A tyrosine sits at the heart of this site, on a helix that also presents methionine, leucine and several charged side chains. It belongs to the target, a Tir chaperone family protein from Janthinobacterium agaricidamnosum.

Target sequence: MNNTQFAYLMNALLQNLKIAAPGNLNQKVCTVNFNQQLSIHFVHHSPGFVDVICEAGILSAPNSAIVLRELLALNSLDGDAWPISVTLHNASNNLVVWSRQELAKLDVSTLLEVVRYIHAKAAMVRLHVEKTLALGEARKSSTMFRMAQLNRNVNK

Starting minibinder, 77 residues: QKPVLFLALLFDDELYELIEKLYDVVRENKGDEAEEKLEEVLIDFFKKNPKFKGYSEEELKEFVKPMIRWAKQLFRH

This is the structural model for those sequences.
Amino acid sequence: MNNTQFAYLMNALLQNLKIAAPGNLNQKVCTVNFNQQLSIHFVHHSPGFVDVICEAGILSAPNSAIVLRELLALNSLDGDAWPISVTLHNASNNLVVWSRQELAKLDVSTLLEVVRYIHAKAAMVRLHVEKTLALGEARKSSTMFRMAQLNRNVNK
Amino acid sequence: QKPVLFLALLFDDELYELIEKLYDVVRENKGDEAEEKLEEVLIDFFKKNPKFKGYSEEELKEFVKPMIRWAKQLFRH
């Protein structure tokens, strides 16, 4: 019943995206690879629900506290029709953008909108992390240069 | 074995270029001016997409509101 709705929605999604369906969509997981760098995972582990999941990159050590604070703020109440969460998969240190959807209320048009929102949010998270990392590296280089200049002046 | 652990590497080039433009808008503008420019950029992008051709301007404005909020929250100074 819920497995049937999940399989129906996955087939309809794949047809809409013009992607050849696998010969067997009885699985509880469907992964769509849009290119080498973008995959969306559809996970039907809970009865009546599907989790739509996109990975948004590995959280690096520099400036991770700043990123985590900003991501927590992004998870605050914002008035969306359905919540889209940003979480850290602790074991892999991978940022994950996801939303849980109720299968009974879901049609292919809404599922496509969910996929587009998930994709856009993951893109924003990834760019934010990249820009924050670049700022952290620039700050480290400036500190090292300043210390080298200070050391040179002392030896004079 | 966990499917949620698949590694995503990068985005569609068109979406990435859009997101970089949103980043620049937030960095170059403040408050309500940034919000107005974000809306303009997003509506223009989606109007050009044939899959959104059936959307009215009011529907597009509602559709992009979450993206405006996310960009303002993430890309501020």

All structures and binding effects here are computed, and only experiments could confirm them. Each mutant is made from, and compared with, the incumbent, the best design so far. Substitutions are always in the binder.

## Mutant 1

Binder Leu74 nestles against target Leu74, Met124, Val125 and His128, while Lys51 grazes target Asn16 and Arg116 and Ala8 has no steady partner. What does Ala8→Gly + Lys51→Leu + Leu74→Met do?

Predicted affinity falls sharply, and no reliable binding arrangement emerges. Methionine may fit the leucine's niche poorly, but either loop substitution could also be responsible.

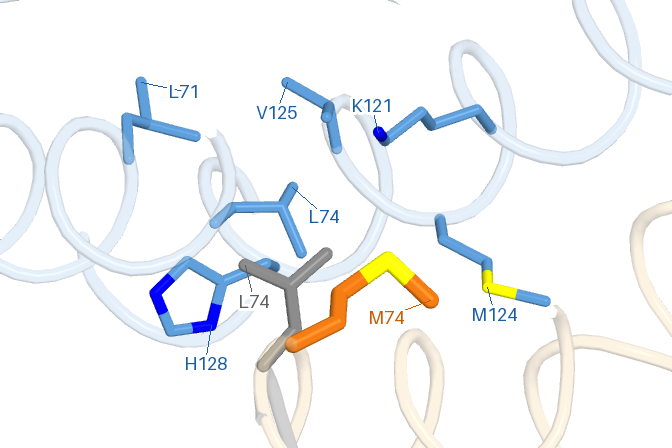
Leu74→Met is overlaid on the earlier pose near target Leu74, Met124 and His128, with the old side chain gray, the new one orange and target residues blue. In every panel, a dashed line is a polar contact in that particular model; the discussion ignores those that don't recur across predictions.

## Mutant 2

Val4, in the binder's opening loop, makes no lasting target contact. How does Val4→Trp fare?

It lowers predicted affinity, leaving the binder's placement uncertain. The contacts do not explain why.

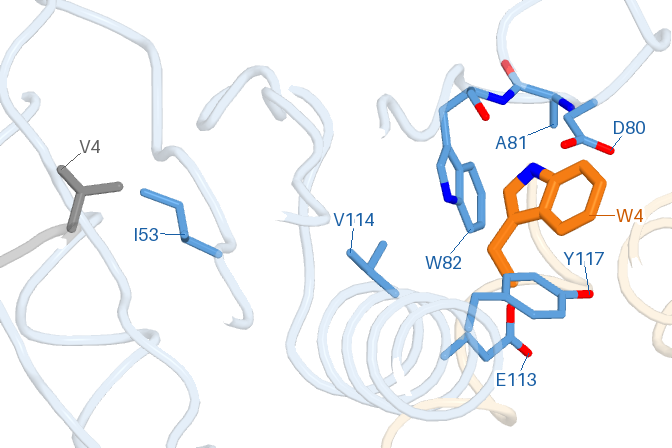
Val4→Trp is overlaid on the earlier pose near target Trp82, Glu113 and Tyr117.

## Mutant 3

Trp70, on the binder's third helix, lies against target Leu74, Ile84, Tyr117, Lys121 and Met124. What follows from Trp70→Asn?

Predicted affinity falls. No dependable complex is modelled, probably because a small polar amide cannot cover the largely hydrophobic surface that the indole ring spans.

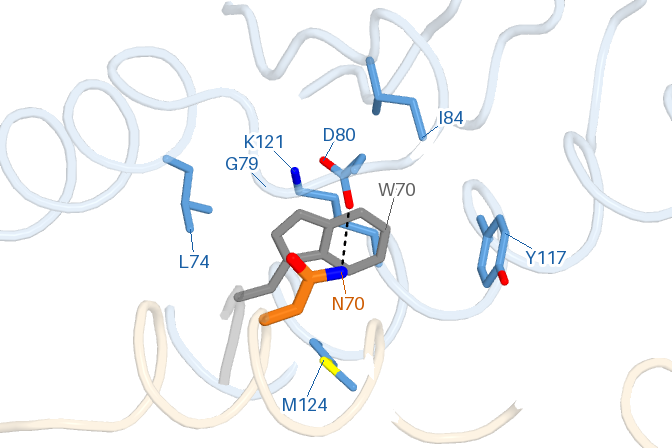
Trp70→Asn is shown with target Leu74, Ile84, Tyr117, Lys121 and Met124.

## Mutant 4

Ile19, on the binder's first helix, meets target Ala123, Met124 and Leu127, while loop residue Phe6 lacks a steady partner. What comes of Phe6→Glu + Ile19→Val?

Predicted affinity rises, making this the incumbent. The binder shifts, Glu6 forms a salt bridge with target Lys18, and Val19 keeps the isoleucine's partners. Binder Gln73 gains a hydrogen bond to the backbone of target Ala73. Either the charge pair or the smaller side chain could supply the benefit.

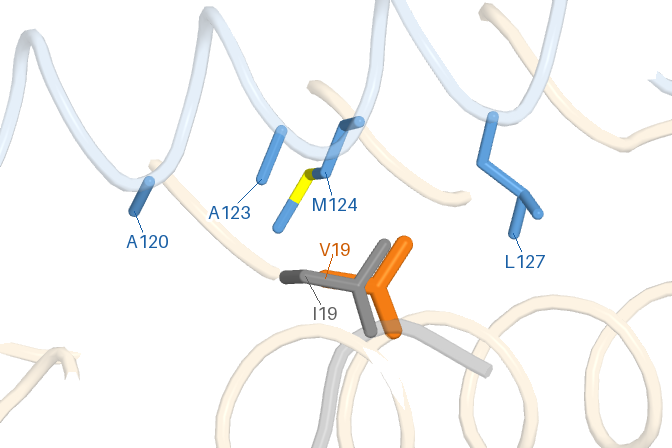
Ile19→Val appears beside target Ala123, Met124 and Leu127.

## Mutant 5

Binder Leu7 touches target Val115, Tyr23 rests on target Leu127 and Lys131, and Ala71 brushes target Met124. Where does Leu7→Ile + Tyr23→His + Ala71→Lys lead?

It brings a large fall in predicted affinity, with no trustworthy pose. Lysine may crowd a hydrophobic patch, or histidine may cover less than tyrosine, but the effects cannot be separated.

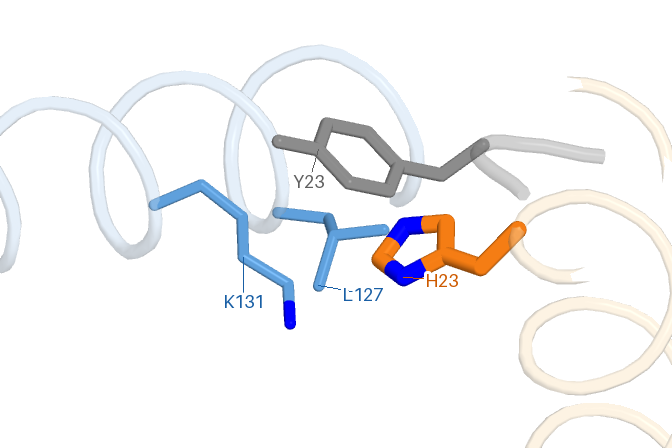
Tyr23→His is overlaid on the earlier pose beside target Leu127 and Lys131.

## Mutant 6

Binder loops surround target Arg116: Leu9 grazes it, Lys51 brings a like charge close, and Phe52 leans on it. What happens with Leu9→Glu + Lys51→Ser + Phe52→Trp?

Predicted affinity rises, and all three are kept. Ser51 hydrogen-bonds to the backbone of target Asn16, Trp52 covers target Leu112 as well as Arg116, and Glu9 just reaches target Asn35. Elsewhere, binder Asp12, Glu20 and Phe46 gain contacts with target Asn35, Lys131 and Arg116, respectively. Less repulsion and a broader ring plausibly contribute.

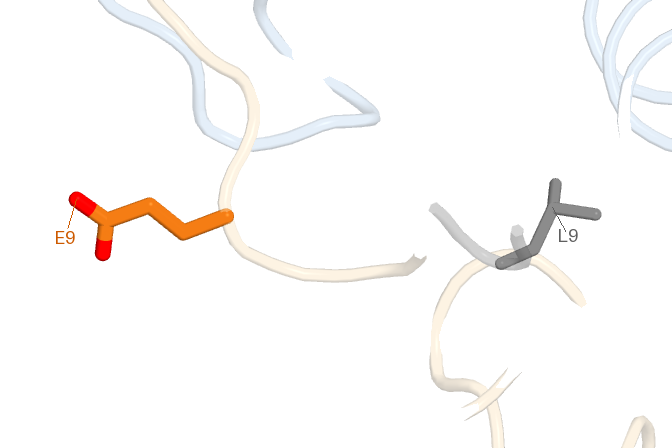
Leu9→Glu is shown with the old binder overlaid on the new pose and no target residue near enough to draw.

## Mutant 7

Binder Val4 now skims target Thr31, and first-helix Tyr16 sits against target Leu38. How does Val4→Ala + Tyr16→Glu compare?

This mutant becomes the incumbent as predicted affinity rises. Ala4 and Glu16 only brush target Asn33 and Gln37, respectively, while binder Glu9 settles against target Asn35. These modest contacts leave the gain largely unexplained.

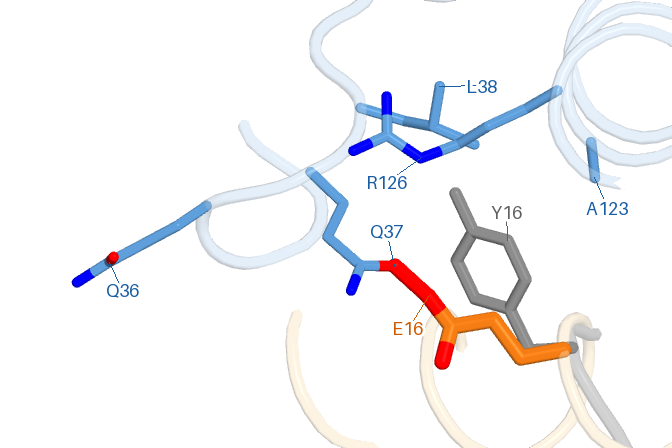
Tyr16→Glu is drawn with target Gln37, Leu38 and Arg126.

## Mutant 8

Binder Asp12 touches target Phe34 and hydrogen-bonds to target Asn35 and His119, while Phe75 covers target Met124, Leu127 and His128. What does Asp12→Phe + Phe75→Met do?

Predicted affinity falls steeply. In a shifted pose, Phe12 meets target Gln37, Leu38, His119 and Ala123, but Met75 scarcely reaches target Met124. The new packing apparently cannot offset the lost hydrogen bonds, the lost ring, or both.

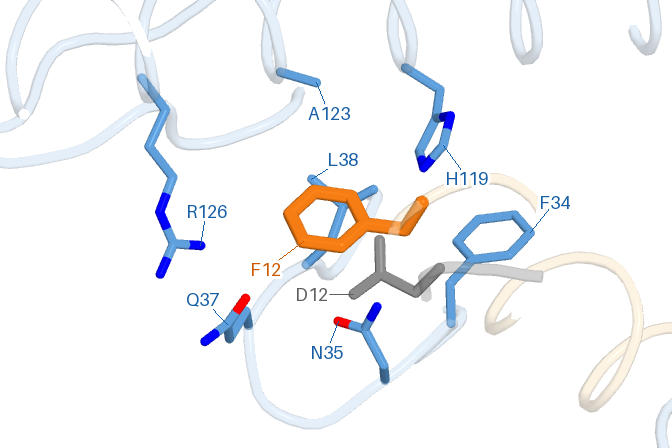
Asp12→Phe is shown among target Phe34, Asn35, Leu38 and His119.

## Mutant 9

Binder Leu15 contacts target His119, Ala120 and Ala123, Glu16 grazes target Gln37, and Phe63 lies on target Glu113 and Tyr117. What results from Leu15→Ile + Glu16→Phe + Phe63→Lys?

Predicted affinity is about level, so the incumbent stays. Although the pose moves, Ile15 keeps the same partners. Phe16 reaches target Leu38, Ala123 and Arg126, and Lys63 forms a salt bridge with target Glu113. These gains may balance packing lost at binder position 63 and in the opening loop.

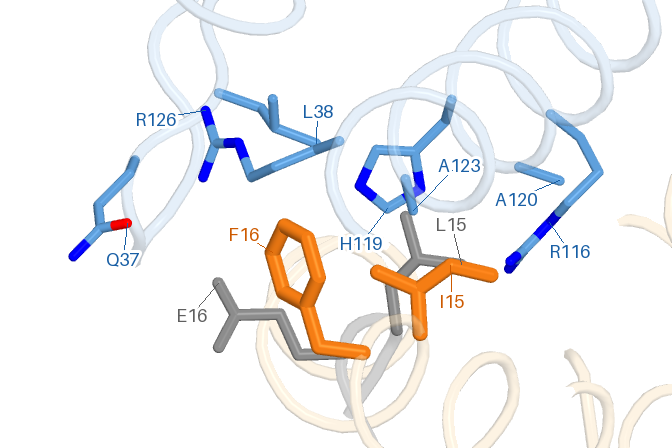
Leu15→Ile + Glu16→Phe appears with target Leu38, His119, Ala120, Ala123 and Arg126.

## Mutant 10

Binder Gln1 has no steady partner, whereas Phe63 adds a backbone hydrogen bond to its packing against target Tyr117. How does Gln1→Tyr + Phe63→Ile turn out?

The fall in predicted affinity is large. Tyr1 stays unengaged, and Ile63 retains target Tyr117 but loses Glu113. The binder shifts, breaking its Gln73 hydrogen bond. Since phenylalanine and lysine both reach target Glu113, that contact may matter, though position 63 is never changed alone.

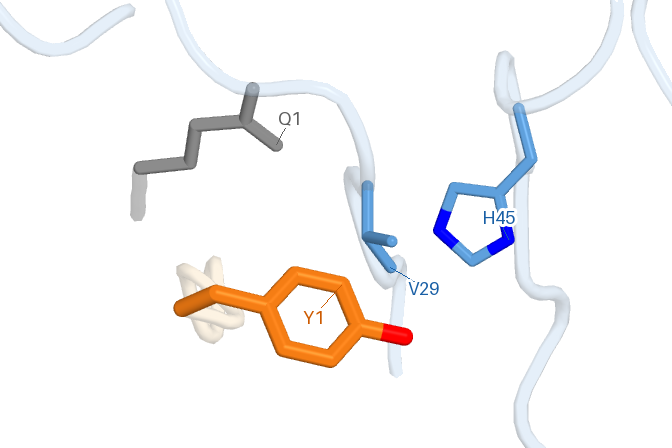
Gln1→Tyr is shown near target Val29 and His45, with the old binder overlaid on the new pose.

## Mutant 11

Binder Val19 fits against target Ala123, Met124 and Leu127. What is the effect of Val19→Leu?

Predicted affinity falls heavily. Leu19 and its neighbour Glu20 lose their packing against target Leu127, and binder Leu15 loses target Ala120. Valine and isoleucine both reach Leu127, suggesting that this spot suits side chains branched close to the backbone.

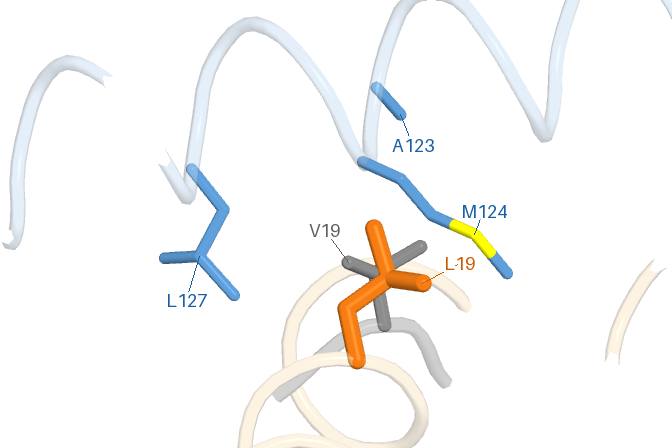
Val19→Leu is drawn against target Ala123, Met124 and Leu127.

## Mutant 12

Binder Leu5 has no lasting contact, Asp12 bonds to target Asn35 and His119, and Leu15 touches target His119, Ala120 and Ala123. What about Leu5→Arg + Asp12→Ser + Leu15→Met?

Predicted affinity hardly moves, and none is kept. Arg5 finds no partner, Ser12 still hydrogen-bonds to target Asn35, and Met15 meets target Arg116, His119 and Ala120. The shifted binder gains packing elsewhere but loses its salt bridge to target Asp80, perhaps an even trade.

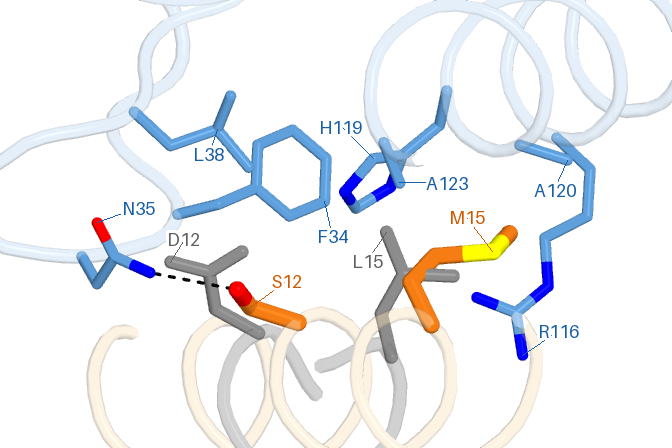
Asp12→Ser + Leu15→Met appears with target Asn35, Arg116, His119 and Ala120.

## Mutant 13

Binder loop residue Phe11 contacts target Phe34, Arg116 and His119, and second-helix Phe46 leans on the same arginine. What follows from Phe11→Gln + Phe46→Leu?

Predicted affinity falls. The pose shifts, and neither replacement holds a steady contact. Flat aromatic rings often pack well against arginine, so losing either could be costly.

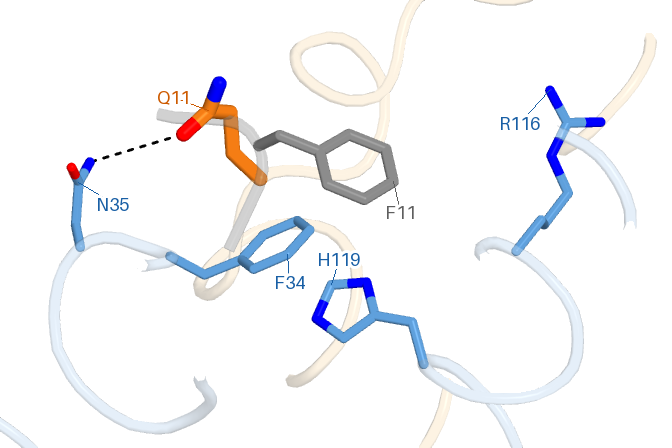
Phe11→Gln is shown beside target Phe34, Arg116 and His119.

## Mutant 14

Binder Gln73 hydrogen-bonds to the backbone of target Ala73 and touches target Leu74. How does Gln73→Asn fare?

It lowers predicted affinity. Asn73 loses the bond and merely grazes target Leu74, probably because its side chain is one carbon too short.

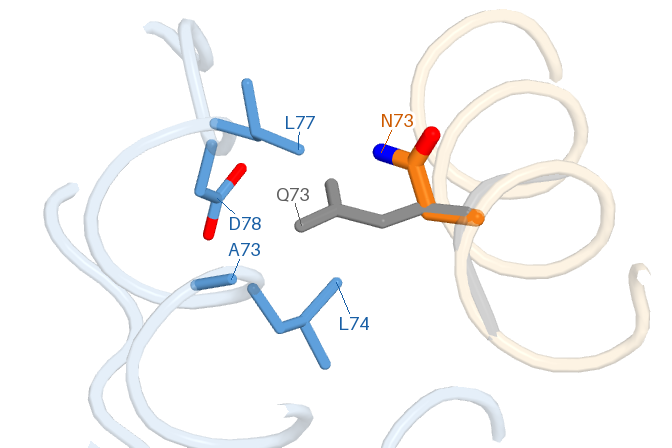
Gln73→Asn is drawn with target Ala73 and Leu74.

## Mutant 15

Binder Gln1 is unengaged, Trp52 covers target Leu112, Glu113 and Arg116, and Leu74 sits among target Leu74, Met124, Val125 and His128. What comes of Gln1→Ala + Trp52→Tyr + Leu74→Asn?

Predicted affinity falls sharply, and the binder has no reliable placement. A polar amide in a hydrophobic niche is a likely cause, though the smaller ring at binder position 52 may contribute.

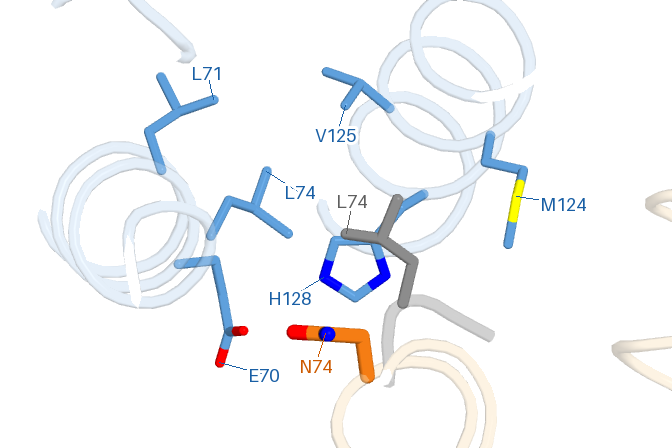
Leu74→Asn appears among target Leu74, Met124, Val125 and His128.

## Mutant 16

Glu20, on the binder's first helix, lies along target Leu127 and forms a salt bridge with target Lys131. What does Glu20→Asp do?

Predicted affinity rises, and the substitution is carried forward. Yet the shorter Asp20 loses the salt bridge and only skims target Leu127. The contacts do not account for the gain, but suggest that this bridge is dispensable.

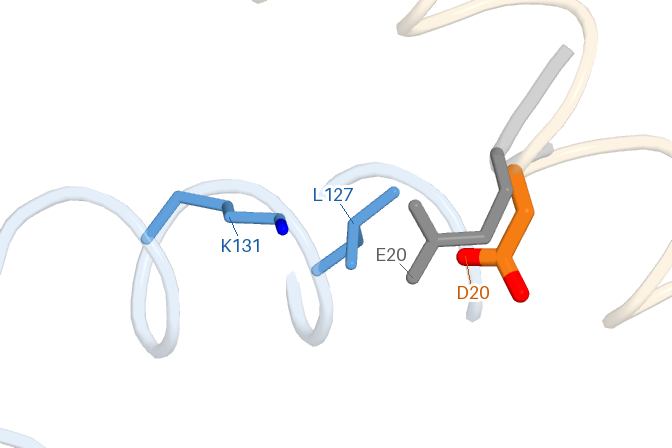
Glu20→Asp is shown beside target Leu127 and Lys131.

## Mutant 17

Glu17, also on the binder's first helix, has no steady target partner. What happens with Glu17→Pro?

Predicted affinity falls. Pro17 is likewise unengaged, while target Met124 trades contact with binder Ala71 for Met67. Proline lacks a backbone amide hydrogen and may distort the helix.

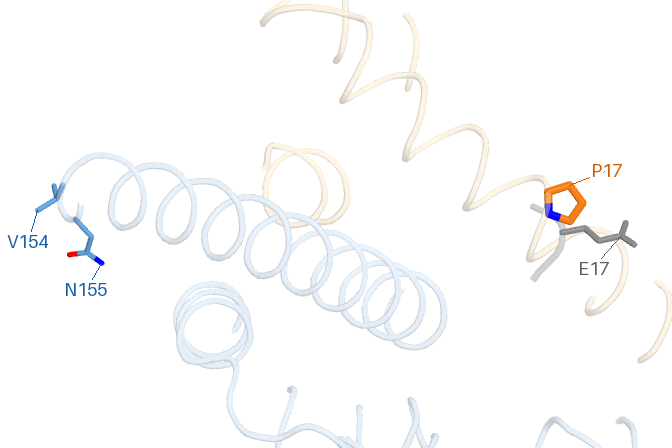
Glu17→Pro is drawn with target Val154 and Asn155.

## The resulting design

Mutant 16 is the best overall, with predicted affinity far above the start and a confidently modelled interface. It carries Val4→Ala + Phe6→Glu + Leu9→Glu + Tyr16→Glu + Ile19→Val + Glu20→Asp + Lys51→Ser + Phe52→Trp.

Final sequence: QKPALELAELFDDELEELVDKLYDVVRENKGDEAEEKLEEVLIDFFKKNPSWKGYSEEELKEFVKPMIRWAKQLFRH

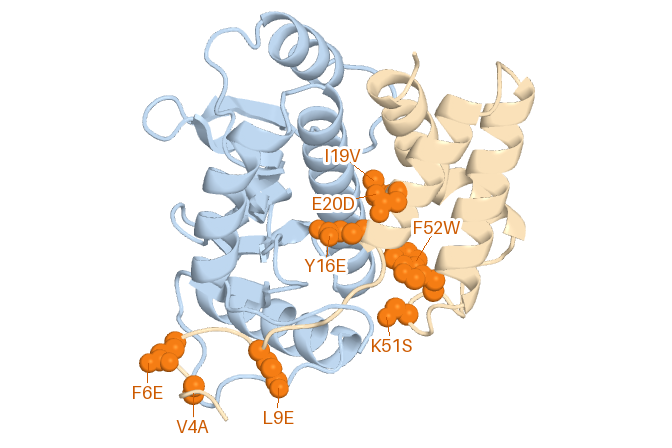
The whole final complex shows the target in pale blue, the binder in pale orange and side chains that differ from the start as orange spheres.

The predictions favor hydrophobic coverage of the target helix from Tyr117 to His128, together with target Leu74. On the binder, that means a broad ring at 70 and a compact, beta-branched side chain at 19. Combined substitutions also support keeping binder Tyr23, Leu74 and Phe75, with a small residue at 71.

Around target Arg116, they favor aromatic rings at binder positions 11, 46 and 52, and perhaps a small, uncharged polar residue at 51. Binder position 73 needs glutamine's reach, 12 appears to suit a hydrogen-bonding side chain, 63 one that reaches target Glu113, and 20 does better with aspartate than glutamate. The changes to avoid are polar residues in the hydrophobic patch, leucine at 19, tryptophan at 4 and proline within the first helix.